Student: A lysine sits on one strand of this site, with a binder helix gathered around it. The target is a Nudix hydrolase domain-containing protein from Bacilli: MFEKFDLLKHFGVYGVAIDNEKLLVIEKNSGPYQNRYDLPGGSQEVGESMVDTLEREVLEETGFTVLASTNNRLYSAWIYENDRRVVGHHIFNLFDVKLNSVAKKLPQIVADGKNDSDRAVWKSIKNLSVENSSPLVLKVIAEINNYPHVDKAEIYRDWKVNYGSKNYPKPLV

The starting design is a 63-residue minibinder: QDNQPLTNWQKIVAVQIVFQQIEDDDAQDEAIEIIMAGEITFSEAVEMFRENGVEDEFISELN

This is the structural model for those sequences.
């Protein structure tokens, strides 16, 4: 039980696309996973099925159209931010996705979108680690590597948010 | 089905129902814990949702 921690809950739907040992990832710009690679996806809007959400989020965040989705599976992670006395329970529903290869030329989704498709990148799986990736990406790595107990919730007991260079403390006058 | 633990698909749908239909934060926490533990049966899940005021229309998504 989370004595003296605020519990935050999140449920989301995410796409897993692998091509030539690269994983389609997005760069997060906010939240506990900021400045880390994450999976494209997010929370359902009112009236959406999970597949509706998957298709919308993948298109918005990467510019790719989902042609098919399979292998629906549910995982979770516990993310302790000790400095804020917050624990996140991130429940994430993964789909393996097949993408439209024409959309790999990335349409111009610029300026006014909530997400910028230029933040999506095909990242070599061997270069993904806890230092640069979200728990969701790490779970995909665990699946690929056939780690034992991949179905168990991961507990990140001292999660350090990557605030990046733009979060440098401002000098006093 | 009634006396069987939820399938993986049913767990996913059940978590979706919690987030969409149960507003009370403590009730959400309890429901998620029970569902994710993996021992709740189909009939127990239906009862839990009814006790939390979820309409049968949404509960039927477990089928």
């Amino acid at each position: 039980m989370f004595e003296k921690f605020d519990l935050l809950k999140h449920f989301g739907v995410y796409g897993v696309a692998i091509d030539n040992e690269k994983l389609l990832v997005i760069e997060k710009n906010s939240g506990p996973y900021q400045n880390r690679y994450d999976l494209p996806g997010g929370s359902q809007e009112v009236g959406e099925s999970m597949v509706d959400t998957l298709e919308r989020e993948v298109l918005e965040e990467t510019g790719f159209t989902v042609l098919a989705s399979t292998n629906n599976r549910l995982y979770s992670a516990w993310i302790y931010e000790n400095d804020r006395r917050v624990v996140g329970h991130h429940i994430f529903n993964l789909f393996d996705v097949k993408l439209n290869s024409v959309a790999k030329k990335l349409p111009q989704i610029v300026a006014d979108g909530k997400n910028d498709s230029d933040r999506a990148v095909w990242k070599s799986i061997k270069n993904l680690s806890v230092e640069n990736s979200s728990p969701l990406v790490l779970k995909v790595i665990a699946e690929i590597n056939n780690y034992p107990h991949v179905d168990k919730a991961e507990i990140y007991r001292d999660w350090k948010v990557n605030y990046g260079s733009k979060n440098y403390p401002k000098p006093l006058v | 089905q009634d006396n069987q633990p939820l399938t993986n698909w049913q767990k996913i749908v059940a978590v979706q129902i919690v987030f969409q239909q149960i507003e009370d934060d403590d009730a959400q926490d309890e429901a998620i814990e029970i569902i994710m533990a993996g021992e709740i049966t189909f009939s127990e899940a239906v009862e839990m949702f009814r006790e939390n005021g979820v309409e049968d229309e949404f509960i039927s998504e477990l089928n």

How should I read the results?

Tutor: Structures and outcomes alike are computed, with no experiment behind them. Each variant carries substitutions in the binder and is compared with the best design so far.

Student: Is binding lost with Q16I/E33F?

Tutor: Predicted binding declines, so neither is kept. In helix 1, isoleucine at 16 reaches target F11 but cannot hydrogen-bond to target Q44, and binder Q20 loses its bond there too. F33, in helix 2, finds no steady partner. The lost bonds may be the cost, though the substitutions aren't separated.

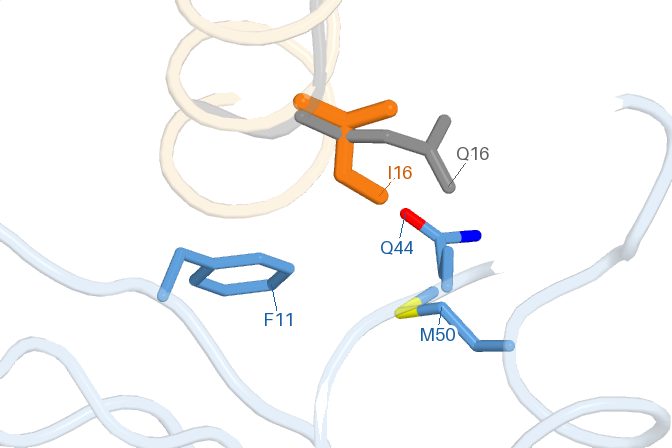
Q16I beside target F11, Q44 and M50, with the old side chain gray, the new one orange and target residues blue. Each close-up shows one of several predicted models, with close polar atoms joined by dashes; only those that persist from model to model count as bonds in the text.

Student: Does binding get worse or better with E33L?

Tutor: Better, by prediction, and L33 is carried forward. The glutamate has no lasting target contact, whereas leucine rests against target W78. Covering that aromatic ring with a nonpolar side chain probably explains the gain.

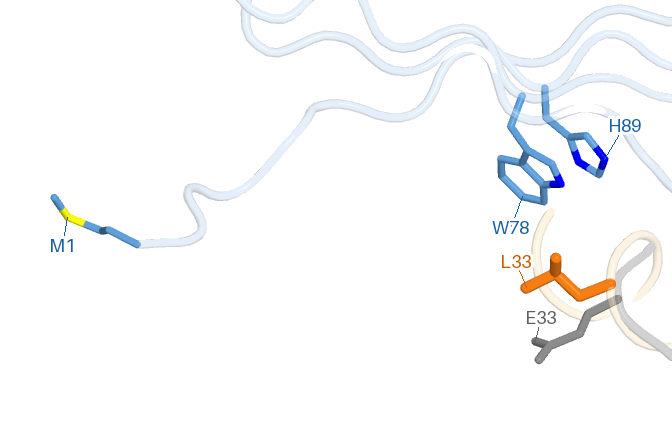
E33L with target M1, W78 and H89.

Student: Does V15M/D29S damage the interface?

Tutor: No, it is expected to benefit binding, and both stay. In helix 1, valine touches only target F11, while the longer methionine also reaches L74 and I91. In helix 2, serine trades aspartate's packing and salt bridge for a hydrogen bond to target K9, and binder D25 gains a backbone bond to that lysine. Either substitution could be responsible.

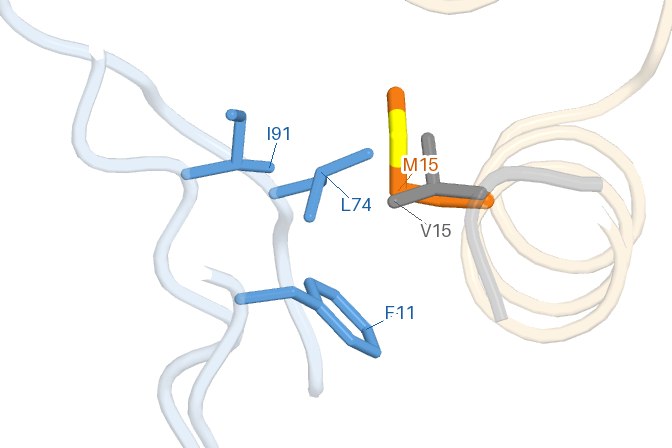
V15M with target F11, L74 and I91.

Student: Does K11Y weaken binding?

Tutor: Yes, in the prediction it does, so the binder keeps K11. Lysine and tyrosine both merely graze target L74 from helix 1, and the contacts don't explain the decline.

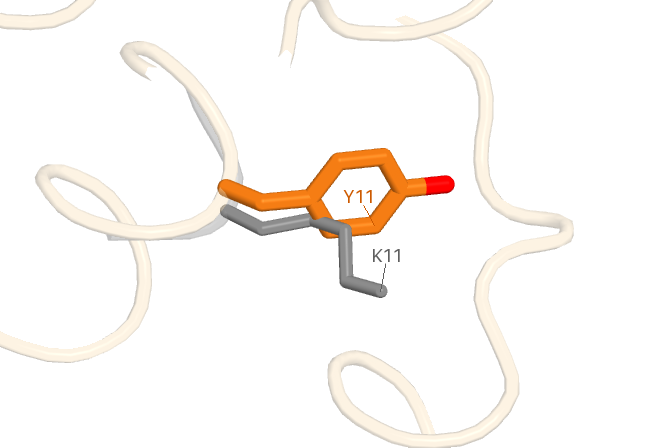
K11Y on the binder, with no target residue near enough to draw.

Student: Does F19K/M36E sacrifice binding strength?

Tutor: Yes, predicted strength falls sharply, and the variant cannot be placed reliably on the target. Binder F19, in helix 1, normally lies against target K9, H10, F11 and I91, while M36, in helix 2, meets target L74. Charges probably suit these largely nonpolar contacts poorly, but the blame can't be divided.

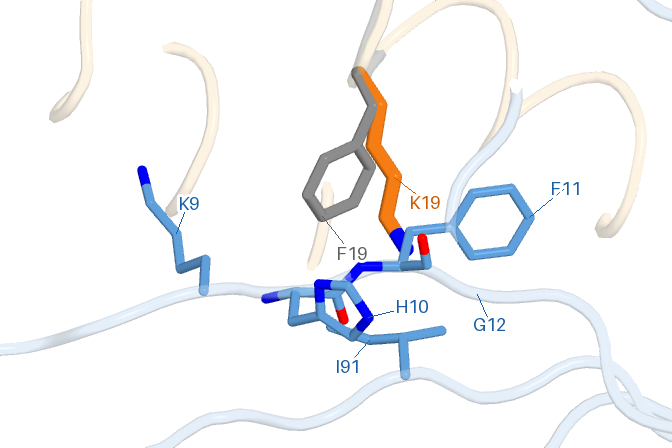
F19K laid onto the earlier design's pose, with target K9, H10, F11 and I91.

Student: Is binding lost with Q20V?

Tutor: Modelled binding declines greatly. Valine cannot make glutamine's hydrogen bond from helix 1 to target Q44, and binder Q16, a turn away, loses its own. Leaving that target amide without either partner may be what hurts.

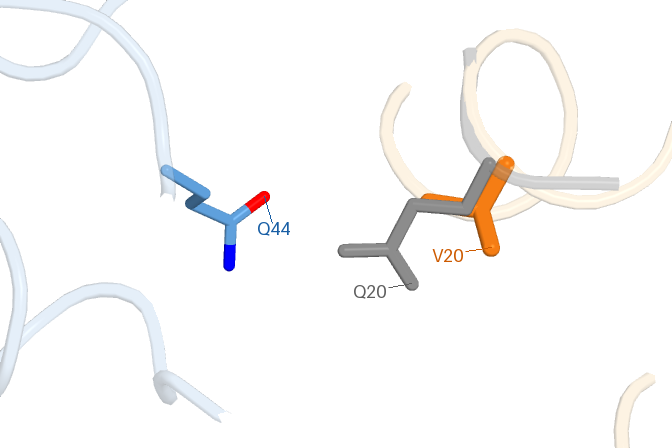
Q20V with target Q44.

Student: Is the I32E/M36F variant worse or better?

Tutor: Far worse, the prediction says, with no trustworthy bound arrangement. Binder I32, in helix 2, normally sits against target K9 and I91, and M36 against target L74. A buried carboxylate or a rigid ring replacing flexible methionine could each be the trouble.

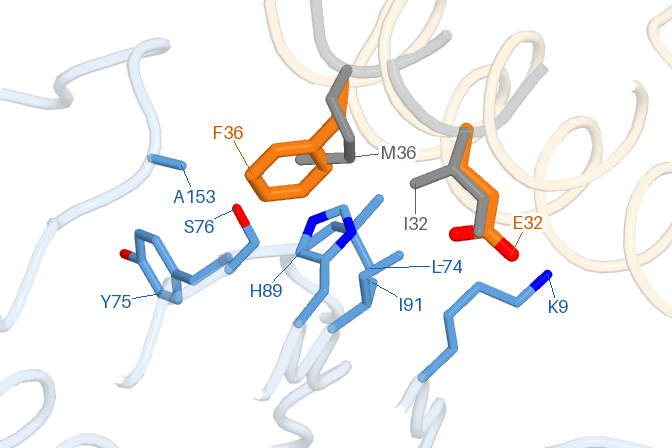
I32E/M36F with target residues including K9, L74, Y75 and I91.

Student: Does S29Y damage the interface?

Tutor: Yes, predicted binding suffers badly. Tyrosine spreads over target L7, K9 and W78 but gives up serine's hydrogen bond to K9. This spot seems to prefer a small polar partner for the lysine over added bulk.

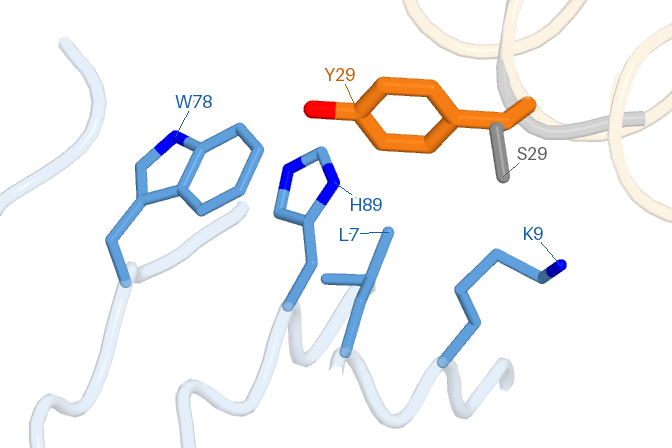
S29Y with target L7, K9, W78 and H89.

Student: Does Q16W weaken binding?

Tutor: Yes, by a wide computed margin. Tryptophan adds contacts with target F11, V13 and S49, yet the hydrogen bond to target Q44 disappears and binder M15 comes off target L74. As with the isoleucine variant, extra packing apparently fails to replace glutamine's bond.

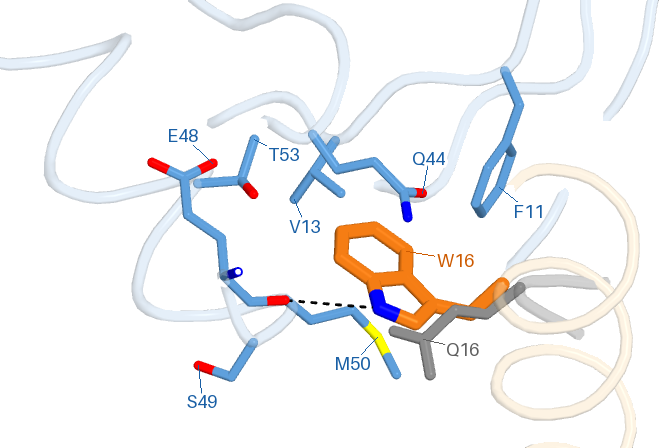
Q16W with target residues including F11, V13, Q44, S49 and M50.

Student: Does W9E/I12Y sacrifice binding strength?

Tutor: Yes, much of the predicted strength goes. Both lie in helix 1. Binder W9 leans on target N72, which glutamate hardly reaches. Binder I12 contacts target M50, N72, R73, L74 and N93; tyrosine leaves N72 through L74 for F11 and V13. It also bonds to target Q44, while binder Q20 stops doing so. Crowding is plausible, but W9E may contribute too.

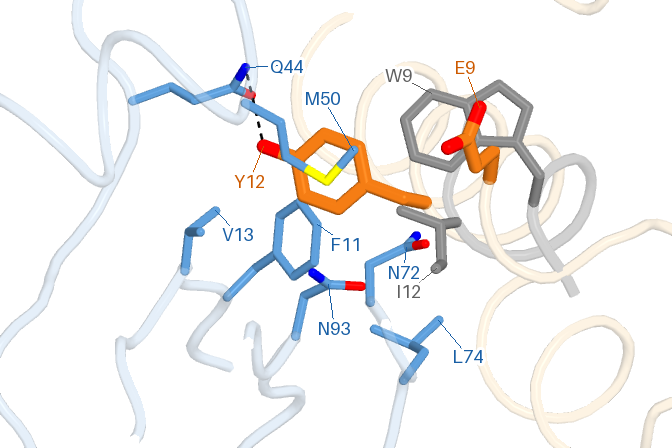
W9E/I12Y with target residues including F11, V13, Q44, M50 and N72.

Student: Is binding lost with Q28D?

Tutor: It is predicted to decline. In helix 2, glutamine's hydrogen bond to target K9 becomes a salt bridge. Binder D25 already pairs with that lysine, so another carboxylate may bring more repulsion and desolvation cost than attraction.

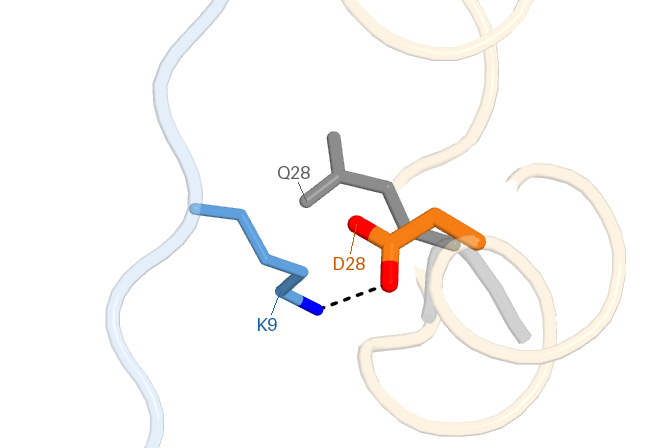
Q28D with target K9.

Student: Does binding get worse or better with D25E?

Tutor: Most likely neither, going by the prediction, so D25 stays. Glutamate keeps both the salt bridge and the backbone hydrogen bond from helix 2 to target K9, and its extra length seems tolerated.

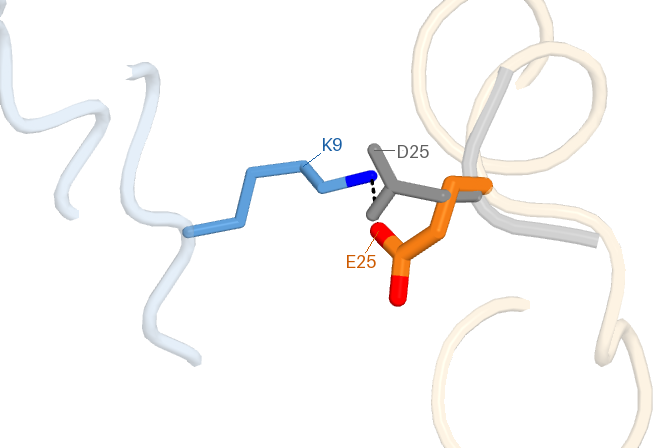
D25E with target K9.

Student: Does I12G damage the interface?

Tutor: No, modelled binding benefits, and G12 joins the best design so far. Glycine gives up isoleucine's broad packing and only brushes target F11, M50, L74 and N93. However, binder N8 now meets target N72 with a backbone hydrogen bond, and binder W9 reaches target V51. Removing the side chain may let this end of helix 1 settle closer, outweighing the loss of binder Q20's bond to target Q44.

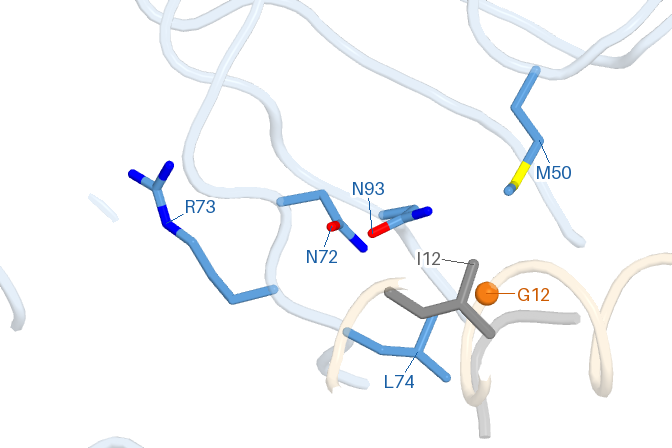
I12G with target M50, N72, R73, L74 and N93.

Student: Does Q20H weaken binding?

Tutor: No, predicted binding looks unaffected, and Q20 is retained. By now the glutamine only skims target Q44, and histidine rests against it to no clear advantage. This suggests that valine's earlier penalty owes something to the loss of binder Q16's bond.

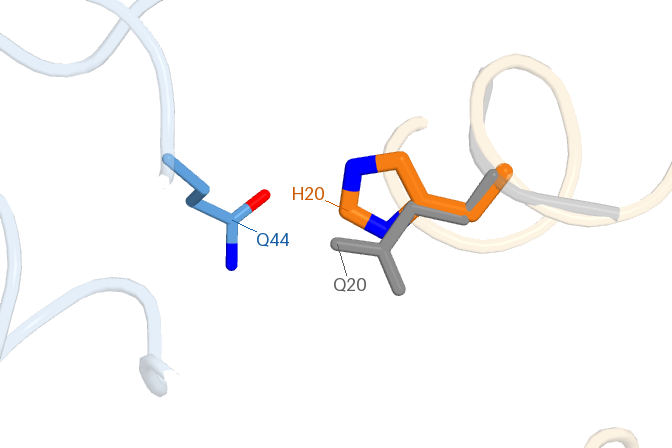
Q20H with target Q44.

Student: Does F19E/L33Q sacrifice binding strength?

Tutor: Yes, computed strength drops steeply. Glutamate at 19 keeps target F11 but loses K9, H10 and I91, while glutamine at 33 lets go of target W78. Both losses of nonpolar packing probably matter, in unknown shares.

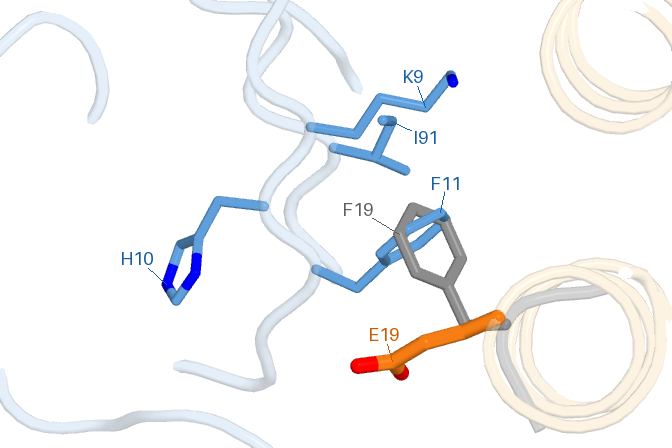
F19E with target K9, H10, F11 and I91.

Student: Is binding lost with D25W?

Tutor: No, it's predicted to be preserved, though the substitution isn't adopted. Tryptophan forfeits the salt bridge, lies against target L7 and K9, and keeps the backbone hydrogen bond to K9. That bond, shared by aspartate, glutamate and tryptophan, may matter more than charge, or the new packing may compensate.

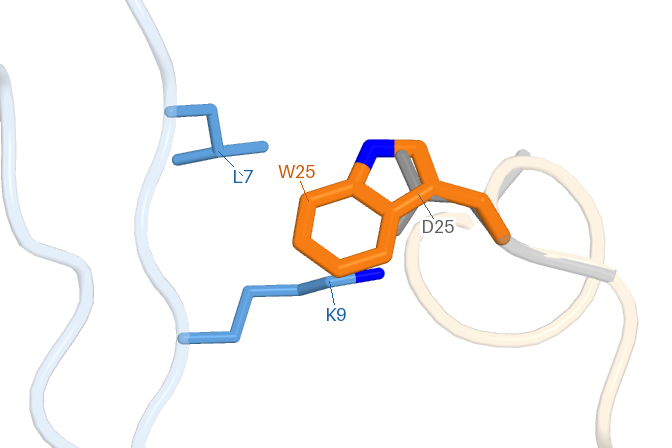
D25W with target L7 and K9.

Student: Which design comes out best overall?

Tutor: The one carrying I12G/V15M/D29S/E33L. Its interface is confidently modelled, and it is predicted to bind far better than the start: QDNQPLTNWQKGVAMQIVFQQIEDDDAQSEAILIIMAGEITFSEAVEMFRENGVEDEFISELN

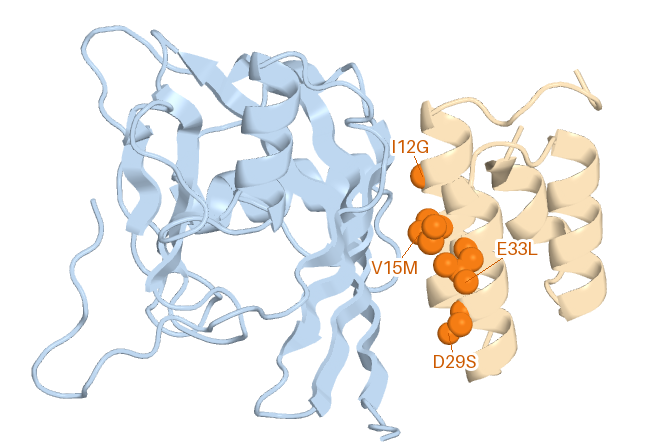
The final complex, with the target pale blue, the binder pale orange and side chains that differ from the start as orange spheres.

Student: What does this target want from a binder?

Tutor: The predictions favor a nonpolar center: binder M15 and F19 over target F11 and I91, with binder I32 on target K9 and I91, L33 on target W78, and M36 on target L74 and Y75. They favor glycine at binder position 12, with N8 bonding to target N72 and W9 lying against target M50, V51 and F95.

Around that center, they favor hydrogen bonds from binder Q16 to target Q44, and from neutral Q28 and small S29 to target K9. Binder position 25 accepts varied side chains while its backbone bond holds, and position 20 accepts glutamine or histidine.

They disfavor hydrophobic replacements at 16, valine at 20, tyrosine at 11 or 29, and aspartate at 28. Charges at 19, 32 or 36 and a large ring at 12 also look risky, though that evidence comes only from paired substitutions.